Researcher: The target is an intradiol ring-cleavage dioxygenase domain-containing protein.

Target sequence: MERRHFLALWTLLFAPSLKAKTPMRPTPAQTEGPFYPVVNIPLRQNLILQSEGLVGEPIVLQGKVVDTTGNPVSGIKVEIWQCDGQGIYEHPKQPNNDKFDAHFAGFGAVETQSDGRYLFQTLYPVPYASRPPHIHVKLWRDNQELLTTQLYLKGNTGDEWWGGKARDSLQFETILFDGRLTGEFNFVIG

Starting minibinder sequence: QQNMTLEEMAEDIMDAMKFLAFLKRKLAESSDELERAILKVEIDALQGELEKRIARYIEKAAA

Backbone model:
Amino acid sequence: MERRHFLALWTLLFAPSLKAKTPMRPTPAQTEGPFYPVVNIPLRQNLILQSEGLVGEPIVLQGKVVDTTGNPVSGIKVEIWQCDGQGIYEHPKQPNNDKFDAHFAGFGAVETQSDGRYLFQTLYPVPYASRPPHIHVKLWRDNQELLTTQLYLKGNTGDEWWGGKARDSLQFETILFDGRLTGEFNFVIG
Amino acid sequence: QQNMTLEEMAEDIMDAMKFLAFLKRKLAESSDELERAILKVEIDALQGELEKRIARYIEKAAA
């Protein structure tokens, strides 16, 4: 009888912690910067308007939006904006904005589906001025801004002093998948 | 962002101040006209952001 209770206790101790959850840390915010679009950002998944003549390396950027328990969140508008392959933003405050690459759209948006997923066809980010390569992101639920942040290439977040640990969790790397460079990043809201 | 503690807000302000100092150093070292123009735009935007963050911090600390 004592051994049966001991085995049952050990079984409970080694059972998966299906009821216990460690909350995921929310994705940290980053500055919006000066070039958030001054027009309504269209629902546009593919920022590559014309492949012929395009400057830069096309990538797929994808992932999920989840809450702090890891559950996918649908109906989130994911906006991105970034410079073109020359390091020029599609924005009236950008110096030399008349040189912006017409083969690229400098911003776009998608809404997450029931599985919480988002996907963009965009460019491998290039440096801008003193900034490391980055992609700006803003998340909305309806008219409520949930997050403004930036994504960085793995190992290239800029000066360790500037932004510190926050940028450690804002990195993606690209891998070749189905003939296309593909990056994955999951946003945690909450 | 609306749920930030005063400590988290102070850290955010400190990061912004450090980045602002970095940008001003880059501007002081730059002789390229386009680079200087870009840095001036970035510095002006960050100064405006910093002022808003400080104002929110003061308002929350007074509540």

Modeller: All structures and binding outcomes here are computed predictions, with no experiment behind them.

Researcher: How would you tag the binder's I38L mutant: better, worse or tie?

Modeller: A predicted tie. In helix 2, I38 rests against the target's P95 and Y128. Leucine keeps both and also reaches A129, but similar hydrophobic side chains seem to serve equally here. The starting design remains the parent.

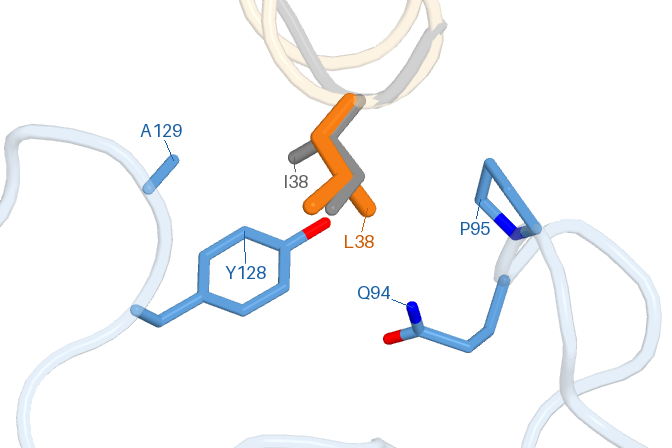
I38L near the target's P95, Y128 and A129, with the old side chain gray, the new one orange and target residues blue. Throughout, dashed lines are the polar contacts of just the one model drawn; the description keeps to bonds found in a majority of the models.

Researcher: What does F22A do to binding?

Modeller: Predicted binding is essentially unchanged. F22, in helix 1, lies against the target's S130, whereas alanine only grazes target W161. Losing a whole ring costs little, suggesting that it contributes little in this design. The parent keeps F22.

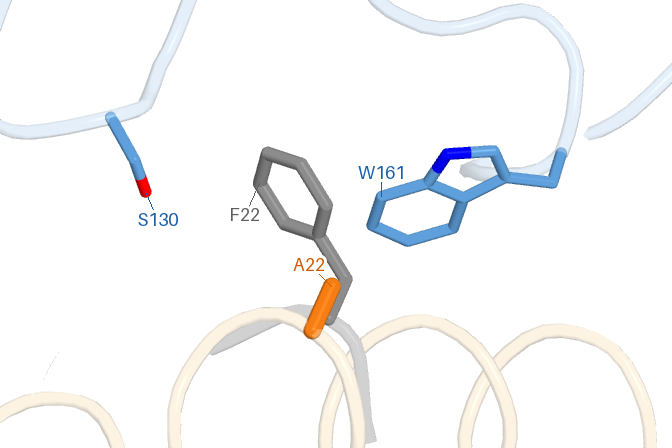
F22A beside the target's S130 and W161.

Researcher: Is Q2R with K18G a neutral change?

Modeller: No, it's predicted to be beneficial, and this mutant becomes the parent. Binder position 2, in a loop, makes no lasting contact with either side chain. In helix 1, K18 leans on the target's W161, while glycine just brushes W162. The binder's F22 and R25 now engage target E160, R25 through a salt bridge. Removing the lysine may let the helix settle differently, but neither edit is tested alone.

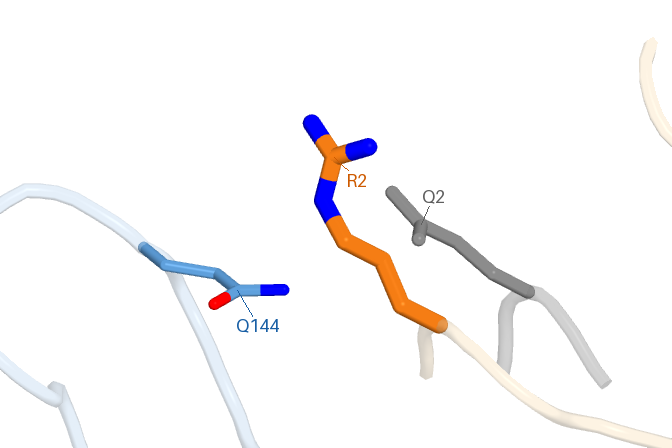
Q2R with the target's Q144.

Researcher: Does R25G with A37L damage the interface?

Modeller: Yes, predicted binding suffers badly, and no reliable bound arrangement emerges. Glycine removes the salt bridge from helix 1 to the target's E160 and may loosen the helix. In helix 2, leucine adds bulk where A37 meets target P95. Either could be responsible, and both are dropped.

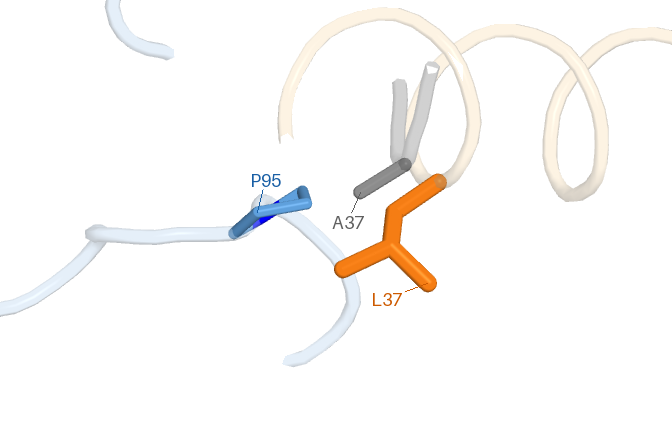
A37L beside the target's P95.

Researcher: Is R2S with F19M better, worse or a tie?

Modeller: Worse, by prediction, so the parent stays. Binder position 2 still has no stable partner. F19, in helix 1, sits against the target's R131 and W161, but methionine only skims R131 and R167. That lost packing is the likelier cause, though the edits aren't separated.

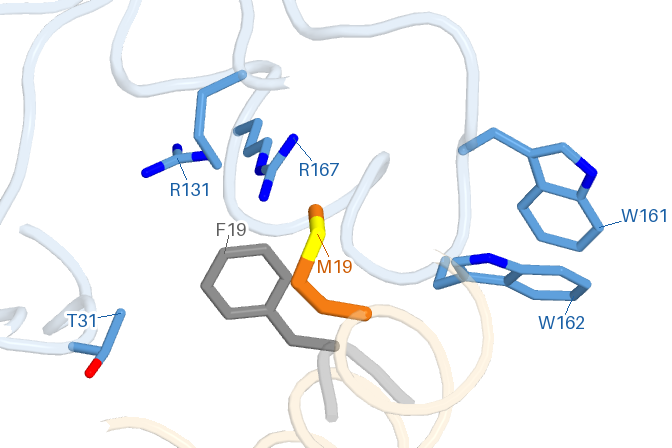
F19M among the target's R131, W161, W162 and R167.

Researcher: What follows from D15S with V41I?

Modeller: Modelled binding becomes weaker, and neither edit is kept. D15, in helix 1, lightly touches the target's W162 and G163; serine retains only the touch on W162 and has no charge. In helix 2, I41 keeps valine's contacts with target P34 and F35 and adds P95, which the binder's A37 loses. These small shifts don't identify the cause.

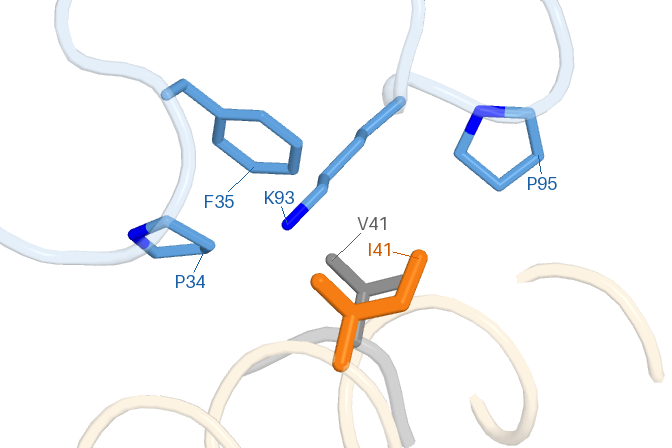
V41I near the target's P34, F35 and P95.

Researcher: Are R2M, F22N and E42R together neutral?

Modeller: No, they're predicted to be severely detrimental, leaving no trustworthy pose, so the parent stands. Binder R2 has no regular contact to lose. Asparagine replaces a ring lying against the target's S130, E160 and W161, though alanine was tolerated there earlier. E42R reverses a helix 2 charge near target R131, so repulsion is plausible but unproven.

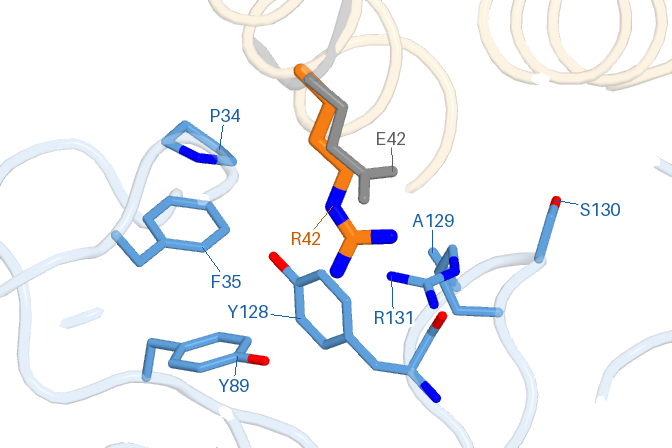
E42R, laid onto the parent's pose, near the target's P34, Y128, A129 and R131.

Researcher: Does D12F harm the interface?

Modeller: No, it's predicted to benefit binding greatly, and this is the new parent. D12, in helix 1, has no consistent target contact, whereas phenylalanine lies across the target's loop at A29, Q30 and T31. The binder's E49 also gains packing against target T31 and a hydrogen bond to the E32 backbone. The large ring probably buries surface that the short, charged aspartate leaves unused, helping both helices seat on this loop.

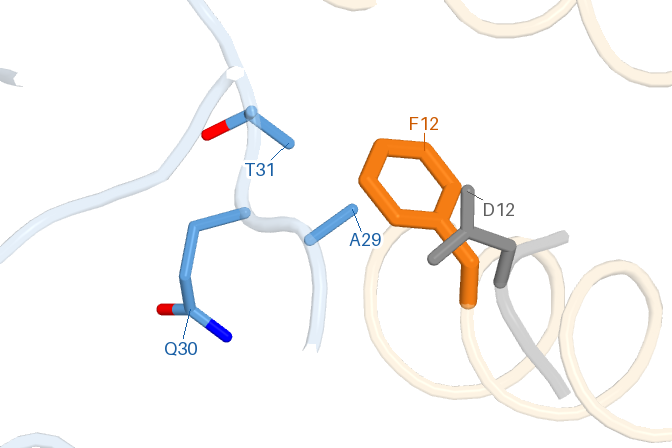
D12F beside the target's A29, Q30 and T31.

Researcher: Which tag does V41I get on its own?

Modeller: Tie, in the predictions, so V41 stays. Isoleucine again holds the target's P34 and F35 and takes over P95 from the binder's A37, apparently an even trade. This points to D15S as the trouble in the earlier pair, although the parent has since changed.

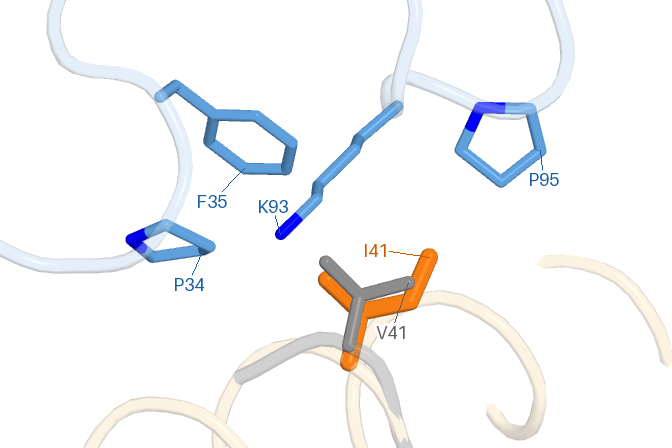
V41I alongside the target's P34, F35 and P95.

Researcher: How does F22T with L46I affect binding?

Modeller: No real change is expected, and the parent stays. At binder position 22, threonine keeps the target's W161 but gives up S130. In helix 2, I46 meets target T31 just as leucine does. The binder's E49 adds a hydrogen bond to the target's G33 backbone, with no net benefit. Again, phenylalanine looks dispensable at 22.

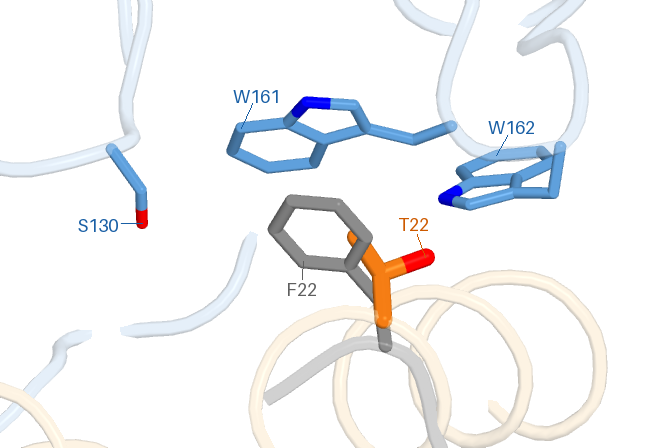
F22T near the target's S130, W161 and W162.

Researcher: Is R25K neutral?

Modeller: Yes, it's predicted neutral, and R25 stays. In this parent the binder's arginine no longer holds its salt bridge to target E160, and lysine finds no lasting partner either. The swap preserves the charge and has no evident contact to disturb.

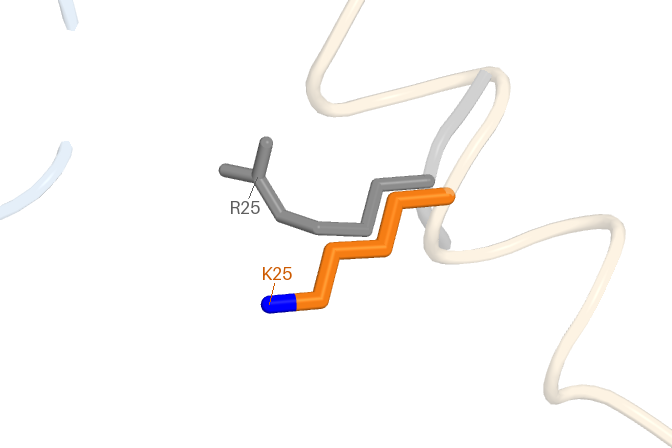
R25K, with no target residue close enough to draw.

Researcher: Do E11V, F19L and F22H together hurt the interface?

Modeller: No, they likely benefit binding in the model, and all three enter the parent. Along helix 1, V11 reaches the target's A166, where glutamate had no firm contact. L19 keeps target R131 and W162 but releases W161. H22 lies against both tryptophans and hydrogen bonds to the target's S130 backbone, which phenylalanine's side chain cannot do. The binder's D15 also gains hydrogen bonds to target Q30 and W162 and contact with A166. A better polar fit may explain the gain, but no single edit can claim it.

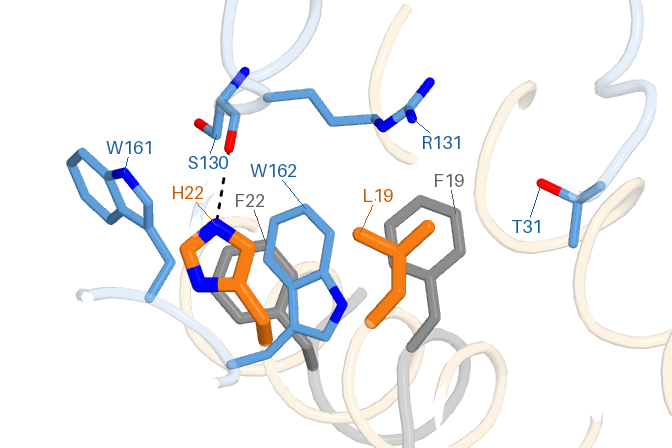
F22H and F19L near the target's S130, R131, W161 and W162.

Researcher: Better, worse or tie for F12Y, D15P and A45V?

Modeller: Predicted far worse, with no dependable placement on the target, so none is kept. Tyrosine adds a hydroxyl to the ring on the target's A29, Q30 and T31. Proline removes D15's hydrogen bonds and its salt bridge to target R167, and probably distorts helix 1. Valine may crowd the spot where A45, in helix 2, meets target P34. The three effects can't be separated here.

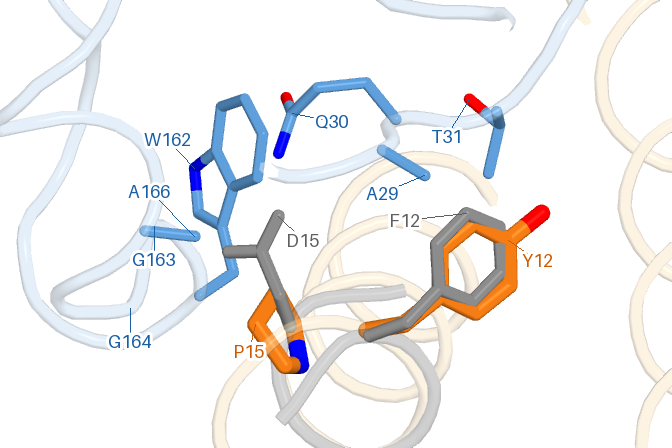
D15P and F12Y near the target's A29, Q30, T31, W162 and A166.

Researcher: What is the consequence of F12Y alone?

Modeller: Computed binding is about the same, and F12 stays. Tyrosine covers the same target residues, A29, Q30 and T31, although hydrogen bonds from binder D15 to target W162 and from binder R25 to the target's W161 backbone disappear. Either ring seems adequate, which shifts suspicion for the previous collapse to D15P, A45V or the combination.

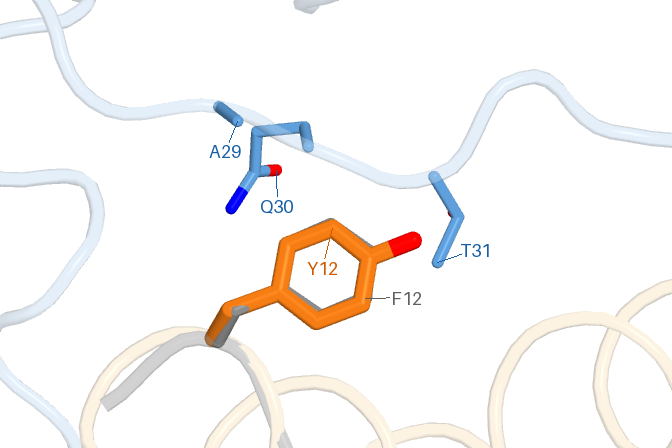
F12Y against the target's A29, Q30 and T31.

Researcher: Is the combination of A37E, V41I and E42Q neutral?

Modeller: Yes, neutral as modelled, so the parent is retained. In helix 2, E37 still meets the target's P95, and I41 adds P95 to P34 and F35. Q42 sits more loosely than glutamate against target P34, Y128 and A129. The binder's L19 and H22 lose target W162, and R25 loses its backbone hydrogen bond. Evidently binder position 37 can accept something larger than alanine, at least in this combination.

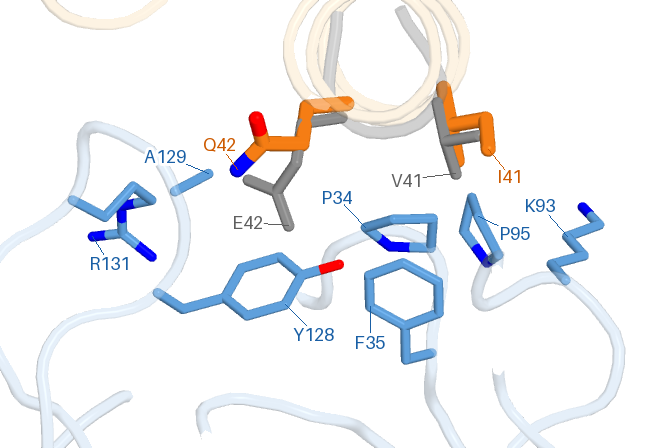
V41I and E42Q near the target's P34, F35, P95, Y128 and A129.

Researcher: Does E42Y damage the interface?

Modeller: No, predicted binding likely holds, though E42 stays. Tyrosine keeps the target's P34 and Y128, trades A129 for R131, and hydrogen bonds to that arginine. The binder's L19, H22 and R25 lose the same contacts as in the previous mutant, perhaps offsetting the gain. A negative charge doesn't appear necessary at 42.

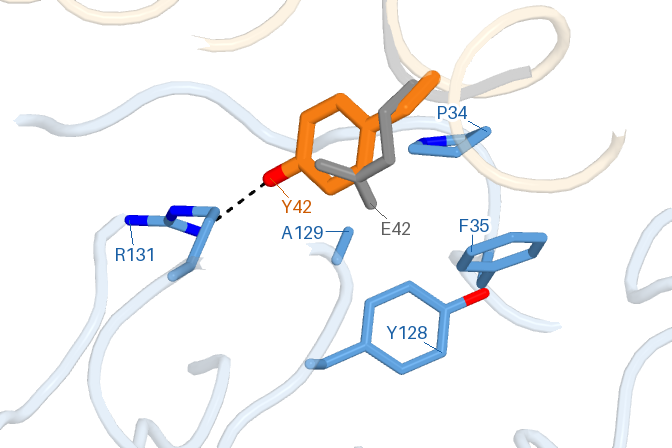
E42Y near the target's P34, Y128, A129 and R131.

Researcher: How would you tag F12V, D15S and A45M together?

Modeller: Much worse in the predictions, so all are discarded. Binder V12 reaches only the target's A29, giving up Q30 and T31. S15 loses aspartate's hydrogen bonds and salt bridge, leaving only glancing contacts. M45 still meets target P34. The binder's V11, R25 and I38 each lose a contact too. Weakening both 12 and 15 is the likeliest explanation, though methionine isn't cleared.

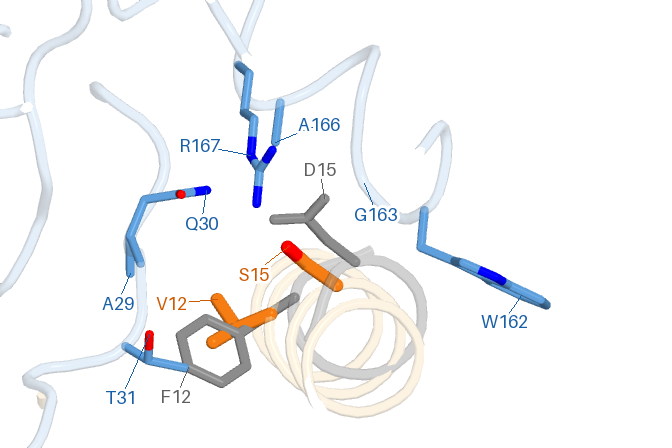
D15S and F12V near the target's A29, Q30, T31, W162 and R167.

Researcher: What does E49S do to binding?

Modeller: Very little, according to the prediction, and E49 stays. This helix 2 glutamate lies against the target's T31 and E32 and hydrogen bonds to the E32 and G33 backbone, while serine merely brushes T31. Elsewhere, binder D15 gains packing with target R167 but nears the like-charged D159, binder A45 gains target G33, and binder D15, H22 and R25 lose contacts with the tryptophans. The contacts don't readily explain the tie.

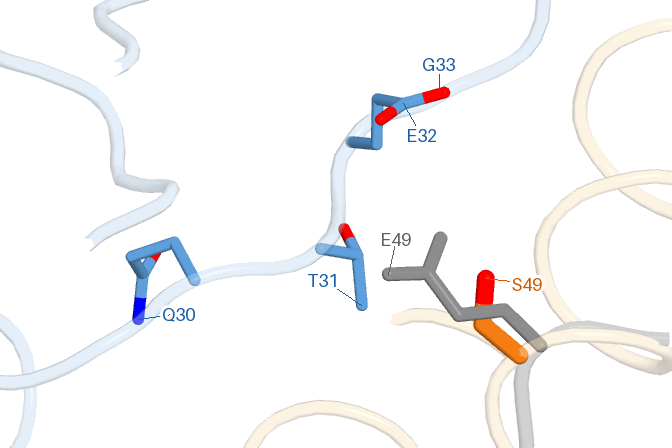
E49S beside the target's T31, E32 and G33.

Researcher: Which design comes out best overall?

Modeller: The one carrying Q2R, E11V, D12F, K18G, F19L and F22H. Its interface is confidently modelled, and it is predicted to bind far better than the start.

Its sequence is: QRNMTLEEMAVFIMDAMGLLAHLKRKLAESSDELERAILKVEIDALQGELEKRIARYIEKAAA

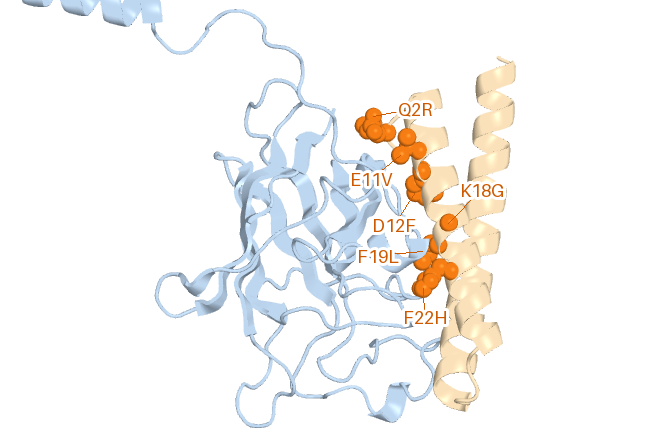
The whole final complex, with the target pale blue, the binder pale orange and side chains that differ from the start as orange spheres.

Researcher: What does this target want from a binder?

Modeller: The predictions most clearly favor an aromatic ring at binder position 12, phenylalanine or tyrosine, over the target's A29, Q30 and T31. They also favor aspartate at 15, linking target Q30, W162 and R167. Every mutant replacing it fares worse, though always alongside other edits. As a group, valine at 11, leucine at 19 and histidine at 22 suit the surface formed by target A166, R131, W161, W162 and S130. Glycine at 18 and arginine at 2 are likewise supported only as a pair.

Helix 2 covers the target's P34, F35, P95 and Y128, with aliphatic side chains fitting at binder positions 38 and 41 and alanine sufficing at 45. Positions 42 and 49 tolerate losing their charge, and extra contacts along this helix bring no clear predicted gain.

The predictions argue against a small side chain at 12 and serine or proline at 15. With less certainty, since these appear only in combinations, they also discourage methionine at 19, asparagine at 22, glycine at 25, leucine at 37, arginine at 42 and added bulk at 45.